# Sequence changes in a nanobody against a DUF4926 domain-containing protein

The target was a DUF4926 domain-containing protein from Acidobacteriota.

Target sequence: MMNLQHVENLFRRFKGEEVTVKTISGGVYDGVVGEITNDYVSLAIKSDEGETDRVFILLHTIESVLPLEKV

Starting nanobody, numbered sequentially along the chain: QVQLAESGGGLVQAGGSLRLSCAASGRPFSTLAMGWFRQAPGKERDFVAGIYILSGSTYYADSVKGRFTITRDNYKNTLYLQMDSLKPEDTAVYYCKGLFRGDDGFERVNVWGQGTLVTVSS

Structure prediction before any mutation:
């Protein structure tokens, strides 16, 4: 049984922060952690025109998460 | 490969203002964070200001808070440092630093510029 509670809790620590998420399918997503549920996380990216784009990533598809550290 | 080029340094009187620029160029890449550092003669390179690119969150060394402002122009792919209320102790070579990720991987790389000299006279 997959324990998604720990993954959900991990993302709650990063709410509002930039992360890079890699999925088991090989996708790589850079974004700001937004909505977090027991099923998914959203990442927000600002467009060149200031509009918010979002990607919703199902928690069970996540291979790794790399939080952004200061320069 | 990403390259960074600083400009805008020069001689300025104490109390004056100066704006530094840092242009990024090279192969396609994702920009994750950028920042400014400075090195005074005989000193180590010290952090000045940084910005997370996607969120826009900024952070500063205590010595420059309220006087320096870091910004980025997404259209020109250029980082700026507005320096106001300059003091002689701000005299240093200022370096741009960027944190990038290649489109084909998870790996991150840090890149430094060559530096631009700022001299603040009393």
């Amino acid at each position: 049984m997959m324990n998604l509670q720990h993954v959900e809790n991990l993302f709650r620590r990063f709410k509002g922060e930039e992360v890079t998420v890699k999925t088991i399918s090989g996708g790589v997503y850079d974004g700001v952690v937004g909505e977090i549920t027991n099923d998914y996380v959203s990442l927000a990216i600002k467009s060149d025109e200031g509009e918010t784009d979002r990607v919703f990533i199902l928690l069970h598809t996540i291979e790794s998460v790399l939080p952004l550290e200061k320069v | 490969q990403v390259q960074l080029a600083e400009s805008g340094g020069g001689l300025v009187q104490a109390g004056g203002s100066l704006r530094l620029s840092c242009a990024a160029s090279g192969r396609p890449f994702s920009t994750l964070a950028m920042g400014w550092f400075r090195q005074a003669p005989g000193k180590e390179r010290d952090f000045v200001a940084g910005i997370y690119i996607l969120s826009g969150s900024t952070y500063y060394a205590d010595s420059v808070k309220g006087r320096f402002t870091i910004t980025r122009d997404n259209y020109k792919n250029t980082l700026y440092l507005q320096m106001d209320s300059l003091k002689p102790e701000d005299t240093a070579v200022y370096y741009c630093k960027g944190l990038f990720r290649g489109d084909d991987g998870f790996e991150r790389v840090n890149v430094w510029g060559q530096g631009t000299l700022v001299t603040v006279s009393s």

The effect of each sequence change was inferred from how a structure prediction model judged the modelled interface, so structures and outcomes alike were computed, not measured.

## CDR3 and CDR2 beside the Leu68–Val71 loop

Trial 1 made the edit p.Leu99Ile in CDR3. The p.Leu99Ile variant showed improved predicted binding to the target, and it became the parent for the next trial. In the starting binder, Leu99 made only marginal contact with the target's Leu68 and Glu69. Ile99 instead packed against the target's Leu68 and Val71. Both side chains are nonpolar and of similar size, so the gain probably came from a better fit of the branched isoleucine against these two nonpolar residues.

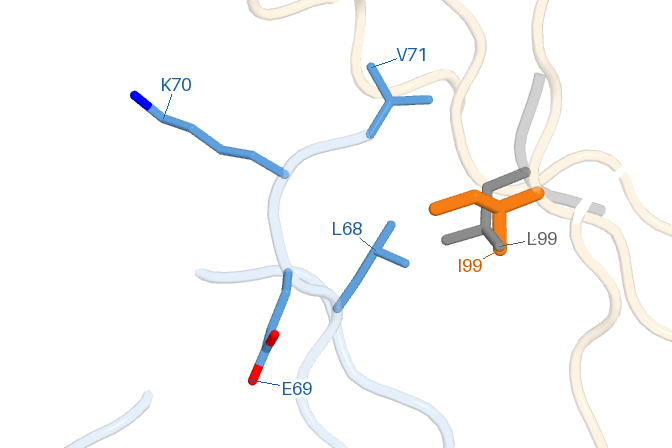
Close-up of p.Leu99Ile with the target's Leu68, Glu69, Lys70 and Val71; the old side chain is gray, the new one orange and the target's residues blue. Dashes in these pictures mark polar contacts in a single prediction; some don't hold up in repeat predictions, and the text doesn't count them.

Trial 2 combined p.Ser30Arg in CDR1, p.Tyr59Arg in CDR2 and p.Gly105Arg in CDR3. The predicted consequence of the three edits together was strengthened binding, and all three were carried forward. Residues 30 and 105 lay at the margin of the interface, near the target's Asp30 and Val28 respectively, both before and after the change. At position 59, Tyr59 had packed on the target's Lys70 and Val71 and hydrogen-bonded to the backbone of Val71; Arg59 lost these contacts and sat near Lys70, a like charge. Elsewhere, the binder's Tyr52 moved its hydrogen bond from the backbone of the target's Lys70 to that of Val71, and Phe106 added packing on Val65. The contacts did not clearly explain the gain, and the trial could not divide it among the edits.

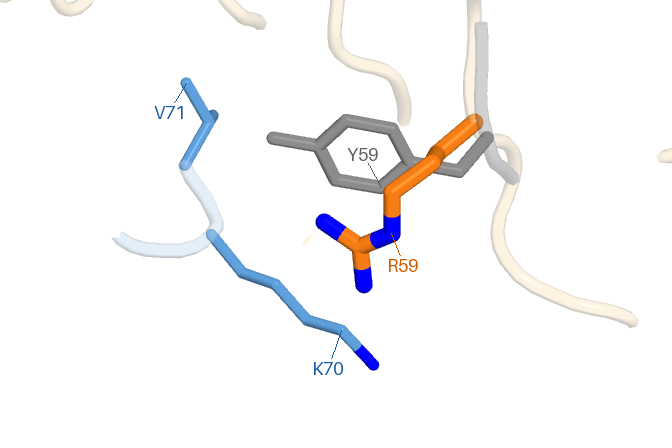
Close-up of p.Tyr59Arg with the target's Lys70 and Val71.

## CDR1 and CDR3 around Asp30 and the neighboring strands

Trial 3 made the edit p.Leu32Glu in CDR1. The binder with p.Leu32Glu was predicted to underperform the parent by a wide margin, so Leu32 was kept. In the parent, Leu32 packed on the target's Asp30 and Leu68. The model gave no dependable placement for Glu32, so its new contacts could not be read. A likely reason for the loss is charge: glutamate brought a negative group to a site beside the target's own negative Asp30.

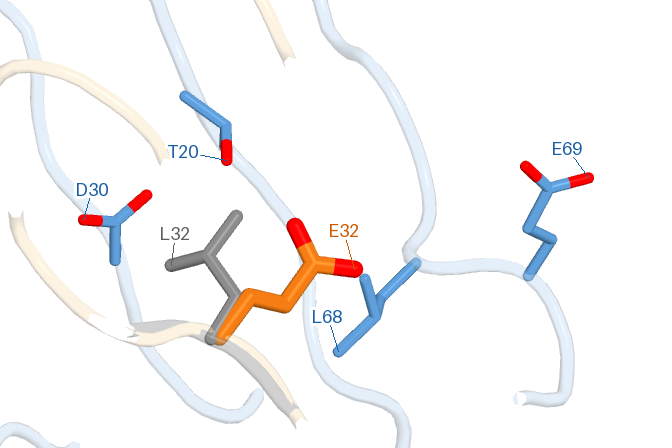
Close-up of p.Leu32Glu, laid onto the earlier design's pose, with the target's Thr20, Asp30, Leu68 and Glu69.

Trial 4 made the edit p.Arg101Asn in CDR3. The modelled interface of p.Arg101Asn with the target was likely worse than that of the parent, and Arg101 stayed. Arg101 had formed a salt bridge with the target's Asp30 and packed on Val28. Asn101 hydrogen-bonded to the target's Thr20 and Asp30 instead, while the binder's Leu54 lost a backbone hydrogen bond to Glu18. Asparagine is neutral and shorter, so its polar contacts probably did not make up for the lost charge pairing.

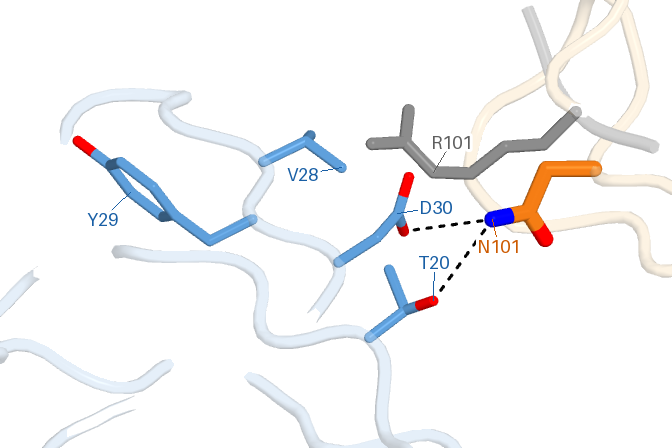
Close-up of p.Arg101Asn with the target's Thr20, Val28, Tyr29 and Asp30.

Trial 5 made the edit p.Met34Ile in CDR1. All told, the p.Met34Ile variant was predicted to bind the target more weakly, and the parent was unchanged. Met34 had been only marginally in contact with the target's Val71, and Ile34 had no consistent contact with the target at all. So small a difference at the interface does not explain the result; an effect within the nanobody itself is possible, but the contacts cannot show it.

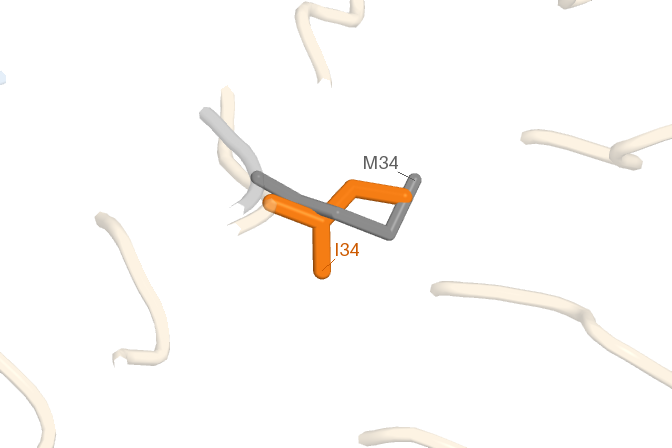
Close-up of p.Met34Ile, with no target residue near enough to be drawn.

Trial 6 made the edit p.Phe106Gln in CDR3. Against the target, p.Phe106Gln was predicted to be unfavorable, and Phe106 was retained. In the parent, this aromatic side chain packed across the target's Thr20, Val21, Lys22, Ser64, Val65 and Leu66. With Gln106, that packing was gone, and what remained was a hydrogen bond from the binder residue's backbone to Lys22. Arg101 also shifted, gaining a hydrogen bond to Thr20 but losing its packing on Val28. The likely reason for the loss is that a polar side chain could not replace a large nonpolar one over this surface.

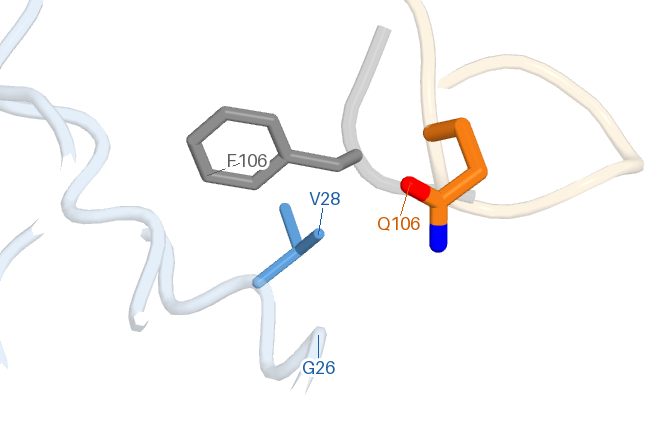
Close-up of p.Phe106Gln, with the old binder laid onto the new pose and the target's Gly26 and Val28 drawn.

Trial 7 combined p.Leu32Asp in CDR1, p.Arg59Leu in CDR2 and p.Arg101Pro in CDR3. The triple variant showed greatly reduced predicted binding to the target, and none of its edits was kept. The parent had Leu32 packed on the target's Asp30 and Leu68, Arg59 near the like-charged Lys70, and Arg101 in its salt bridge with Asp30. None of the three replacements was placed reliably. Asp32 put a negative charge where Glu32 had also fared badly, and Pro101 could not form a salt bridge, so both may have contributed, but the trial did not separate them from Leu59.

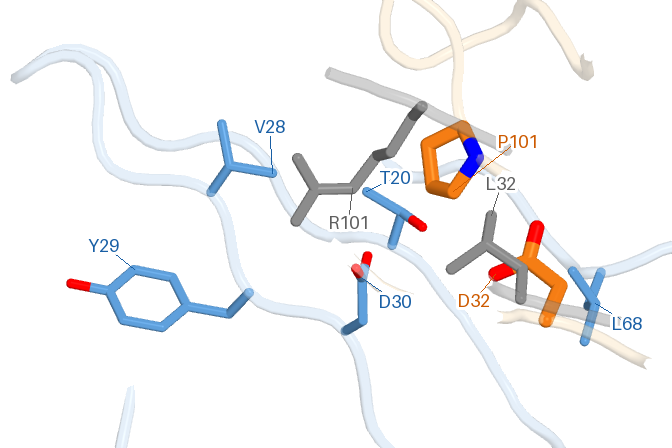
Close-up of p.Leu32Asp and p.Arg101Pro with the target's Thr20, Val28, Tyr29, Asp30 and Leu68.

## CDR2 and its neighbors near Glu18, Lys70 and Val71

Trial 8 made the edit p.Arg59Tyr in CDR2, restoring the starting residue at that position. The predicted consequence of p.Arg59Tyr was preserved binding, about level with the parent, which kept Arg59. Tyr59 regained packing on the target's Lys70 and a hydrogen bond to the backbone of Val71, and the binder's Lys97 now packed on Val71. In exchange, Tyr52 lost its hydrogen bond to the backbone of Val71, and Leu54 lost its backbone hydrogen bond to Glu18. These gains and losses may have offset one another. The result also suggests that the improvement in trial 2 did not depend on Arg59 alone.

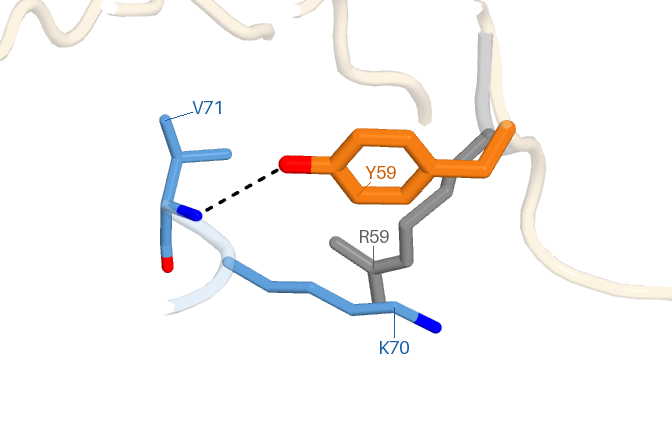
Close-up of p.Arg59Tyr with the target's Lys70 and Val71.

Trial 9 combined p.Ser55Ala in CDR2 with p.Phe106Met in CDR3. The binder with both edits was predicted to roughly match the parent, which was left as it was. Ser55 had hydrogen-bonded to the target's Glu18 through both its backbone and its side chain; Ala55 was left only marginally in contact with Glu18 and Val32. Met106 kept most of the packing of Phe106, on Thr20, Lys22, Ser64, Val65 and Leu66. That is consistent with methionine being large and nonpolar too, although the pair could not show whether one edit hid a cost or benefit of the other.

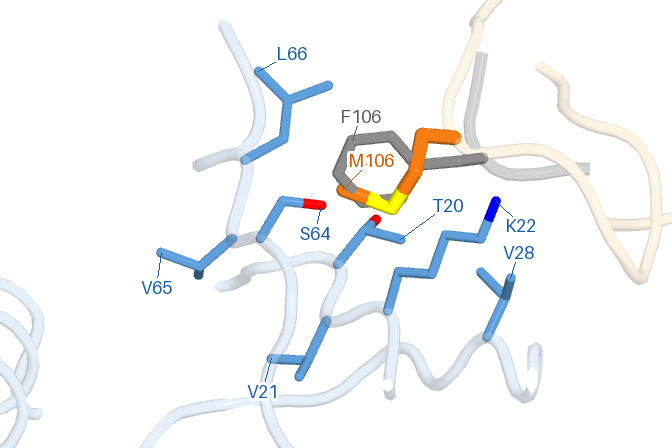
Close-up of p.Phe106Met with the target's Thr20, Val21, Lys22, Val28, Ser64, Val65 and Leu66.

Trial 10 made the edit p.Tyr52Gln in CDR2. The modelled interface of p.Tyr52Gln with the target was likely better than that of the parent, and Gln52 was carried forward. Tyr52 had packed on the target's Leu68, Lys70 and Val71, with a hydrogen bond to the backbone of Val71. Gln52 kept that bond, gave up the packing on Leu68 and Val71, and added hydrogen bonds to Glu18 and to the backbone of Glu69. Nearby, Arg59 gained a hydrogen bond to the backbone of Val71 and Lys97 packed on Val71, though Leu54 lost its backbone hydrogen bond to Glu18. The polar amide of glutamine probably suited this charged, polar stretch better than the aromatic ring.

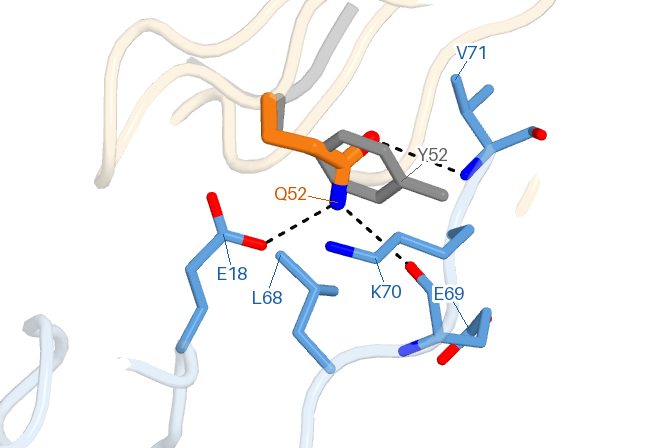
Close-up of p.Tyr52Gln with the target's Glu18, Leu68, Glu69, Lys70 and Val71.

Trial 11 made the edit p.Gly35Gln at the CDR1 position nearest the target's Val71. All told, the p.Gly35Gln variant was predicted to bind the target far more weakly, and Gly35 stayed. Gly35 had only grazed Val71, whereas Gln35 packed on it. Around it, Ala33 moved from Val71 to Leu68, and Gln52 lost its hydrogen bond to and packing on Glu18. The likely reason is size: a long side chain in place of none may have pushed its neighbors out of position.

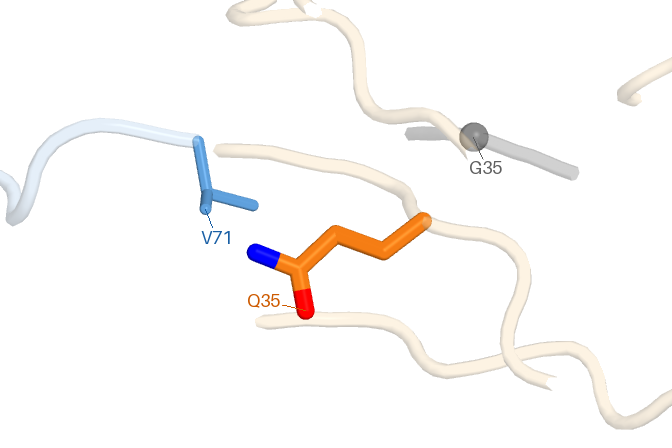
Close-up of p.Gly35Gln with the target's Val71.

## CDR2 and CDR3 from Lys46 to Leu68

Trial 12 combined p.Gly56Glu in CDR2 with p.Arg108Tyr in CDR3. Against the target, the pair was predicted to be favorable, and both edits entered the parent. Gly56 had been at the margin near the target's Lys46; Glu56 packed on that lysine and formed a salt bridge with it, as opposite charges allow. Arg108 had hydrogen-bonded to Thr20 and to the backbone of Leu66 and Pro67, and had paired with Glu69. Tyr108 gave up that salt bridge but packed on Thr20, Leu66, Pro67 and Leu68, with hydrogen bonds to Thr20 and to the backbone of Thr20 and Leu66. The two contributions were not separated.

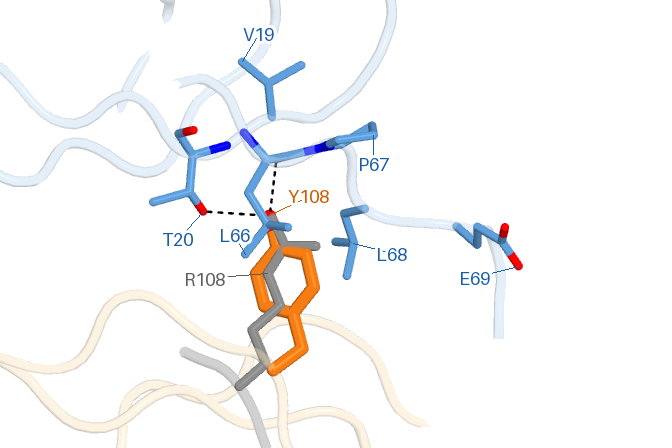
Close-up of p.Arg108Tyr with the target's Val19, Thr20, Leu66, Pro67, Leu68 and Glu69.

Trial 13 made the edit p.Ile51Trp in CDR2. The p.Ile51Trp variant showed essentially unchanged predicted binding to the target, and the parent kept Ile51. Both residues came only marginally near the target's Val71, which fits the absence of a clear effect despite the larger aromatic side chain.

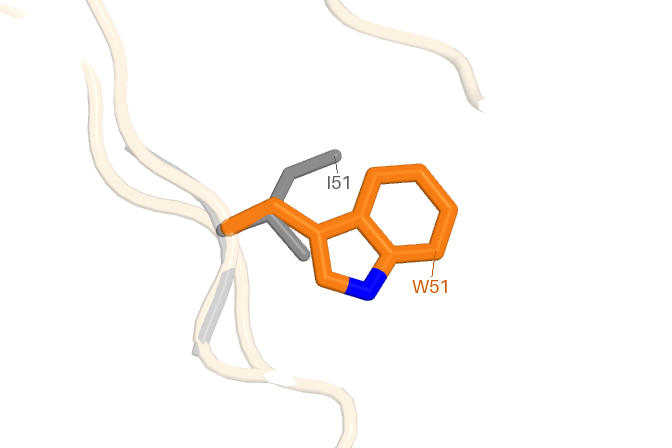
Close-up of p.Ile51Trp, with no target residue near enough to be drawn.

Trial 14 combined p.Ser55Ala in CDR2 with p.Arg105Gly in CDR3. The predicted consequence was severely weakened binding, and neither edit was kept. Ser55 had hydrogen-bonded to the target's Glu18 through backbone and side chain, while Arg105 had been marginal near Val28. Neither new residue was placed with confidence, so the contacts did not explain the size of the drop. Ala55 had been tolerated alongside Met106 in an earlier parent, but that does not prove that Gly105 was to blame here.

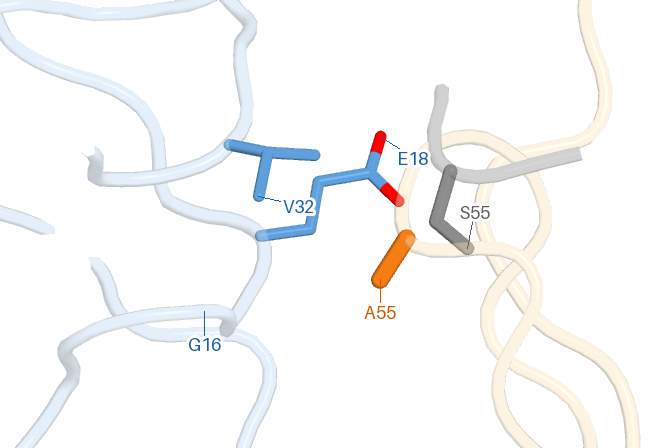
Close-up of p.Ser55Ala with the target's Gly16, Glu18 and Val32.

Trial 15 combined p.Phe106Asn and p.Tyr108Ser, both in CDR3. The binder with both edits was predicted to underperform the parent by a wide margin, and the parent stood. Asn106 kept only a backbone hydrogen bond to the target's Lys22 in place of the broad packing of Phe106. Ser108 lost the packing and hydrogen bonds of Tyr108 and was left at the margin near Glu69. Two large aromatic side chains had given way to small polar ones, which probably stripped much of the nonpolar contact from this surface, though the shares of the two edits remain unknown.

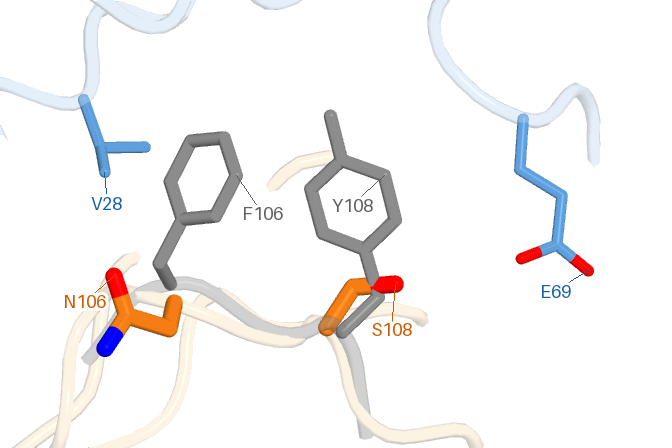
Close-up of p.Phe106Asn and p.Tyr108Ser, with the old binder laid onto the new pose and the target's Val28 and Glu69 drawn.

Trial 16 made the edit p.Gln52Tyr in CDR2, returning that position to its starting residue. The modelled interface of p.Gln52Tyr with the target was likely far worse than that of the parent, and Gln52 was retained. Tyr52 again packed on the target's Leu68, Lys70 and Val71 and kept the hydrogen bond to the backbone of Val71, but the hydrogen bond to Glu18 disappeared. Arg59 and Lys97 also lost their contacts with Val71. As in trial 10, the likely reason is that the aromatic ring could not replace the polar contact with Glu18.

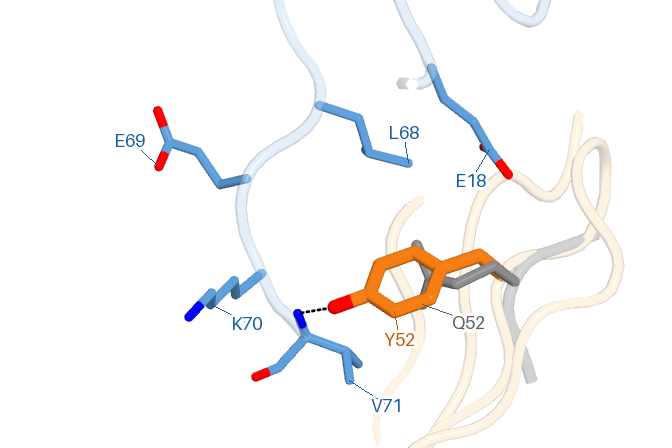
Close-up of p.Gln52Tyr with the target's Glu18, Leu68, Glu69, Lys70 and Val71.

## The resulting binder

The best design was the parent set in trial 12, predicted to bind far better than the starting nanobody. It carried p.Ser30Arg, p.Tyr52Gln, p.Gly56Glu, p.Tyr59Arg, p.Leu99Ile, p.Gly105Arg and p.Arg108Tyr. In its confident predicted interface, Arg30 also formed a salt bridge with the target's Asp30.

Final nanobody: QVQLAESGGGLVQAGGSLRLSCAASGRPFRTLAMGWFRQAPGKERDFVAGIQILSESTRYADSVKGRFTITRDNYKNTLYLQMDSLKPEDTAVYYCKGIFRGDDRFEYVNVWGQGTLVTVSS

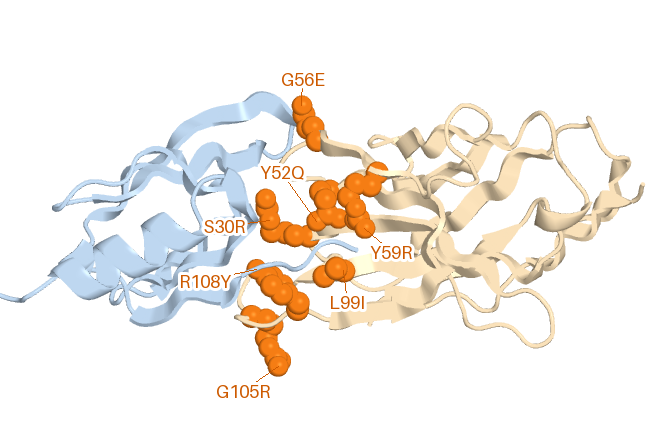
The whole final complex, with the target pale blue, the binder pale orange and the side chains that differ from the start shown as orange spheres.

## What this target wants from a binder

The predictions favored a large nonpolar side chain at position 106, over the target's Thr20–Lys22 and Ser64–Leu66 strands. Phenylalanine served well and methionine was tolerated alongside Ala55, whereas glutamine was worse and asparagine failed in a pair. Beside it, tyrosine at 108 looked suitable, although it was gained together with Glu56.

Around the target's Asp30, the predictions favored Leu32 and the positive Arg101. An acid at 32 is best avoided, as is trading Arg101 for a neutral residue. Toward the Leu68–Val71 loop, isoleucine was preferred to leucine at 99, and glutamine to tyrosine at 52, a preference seen in both directions. Glu56 offered a plausible partner for the target's Lys46.

Close to Val71, Gly35 should stay small and Met34 is better left alone, while position 51 accepted either isoleucine or tryptophan. Arginine and tyrosine were about equal at 59. The value of Ser55, Arg30 and Arg105 remains open, because their edits were tried only in combination.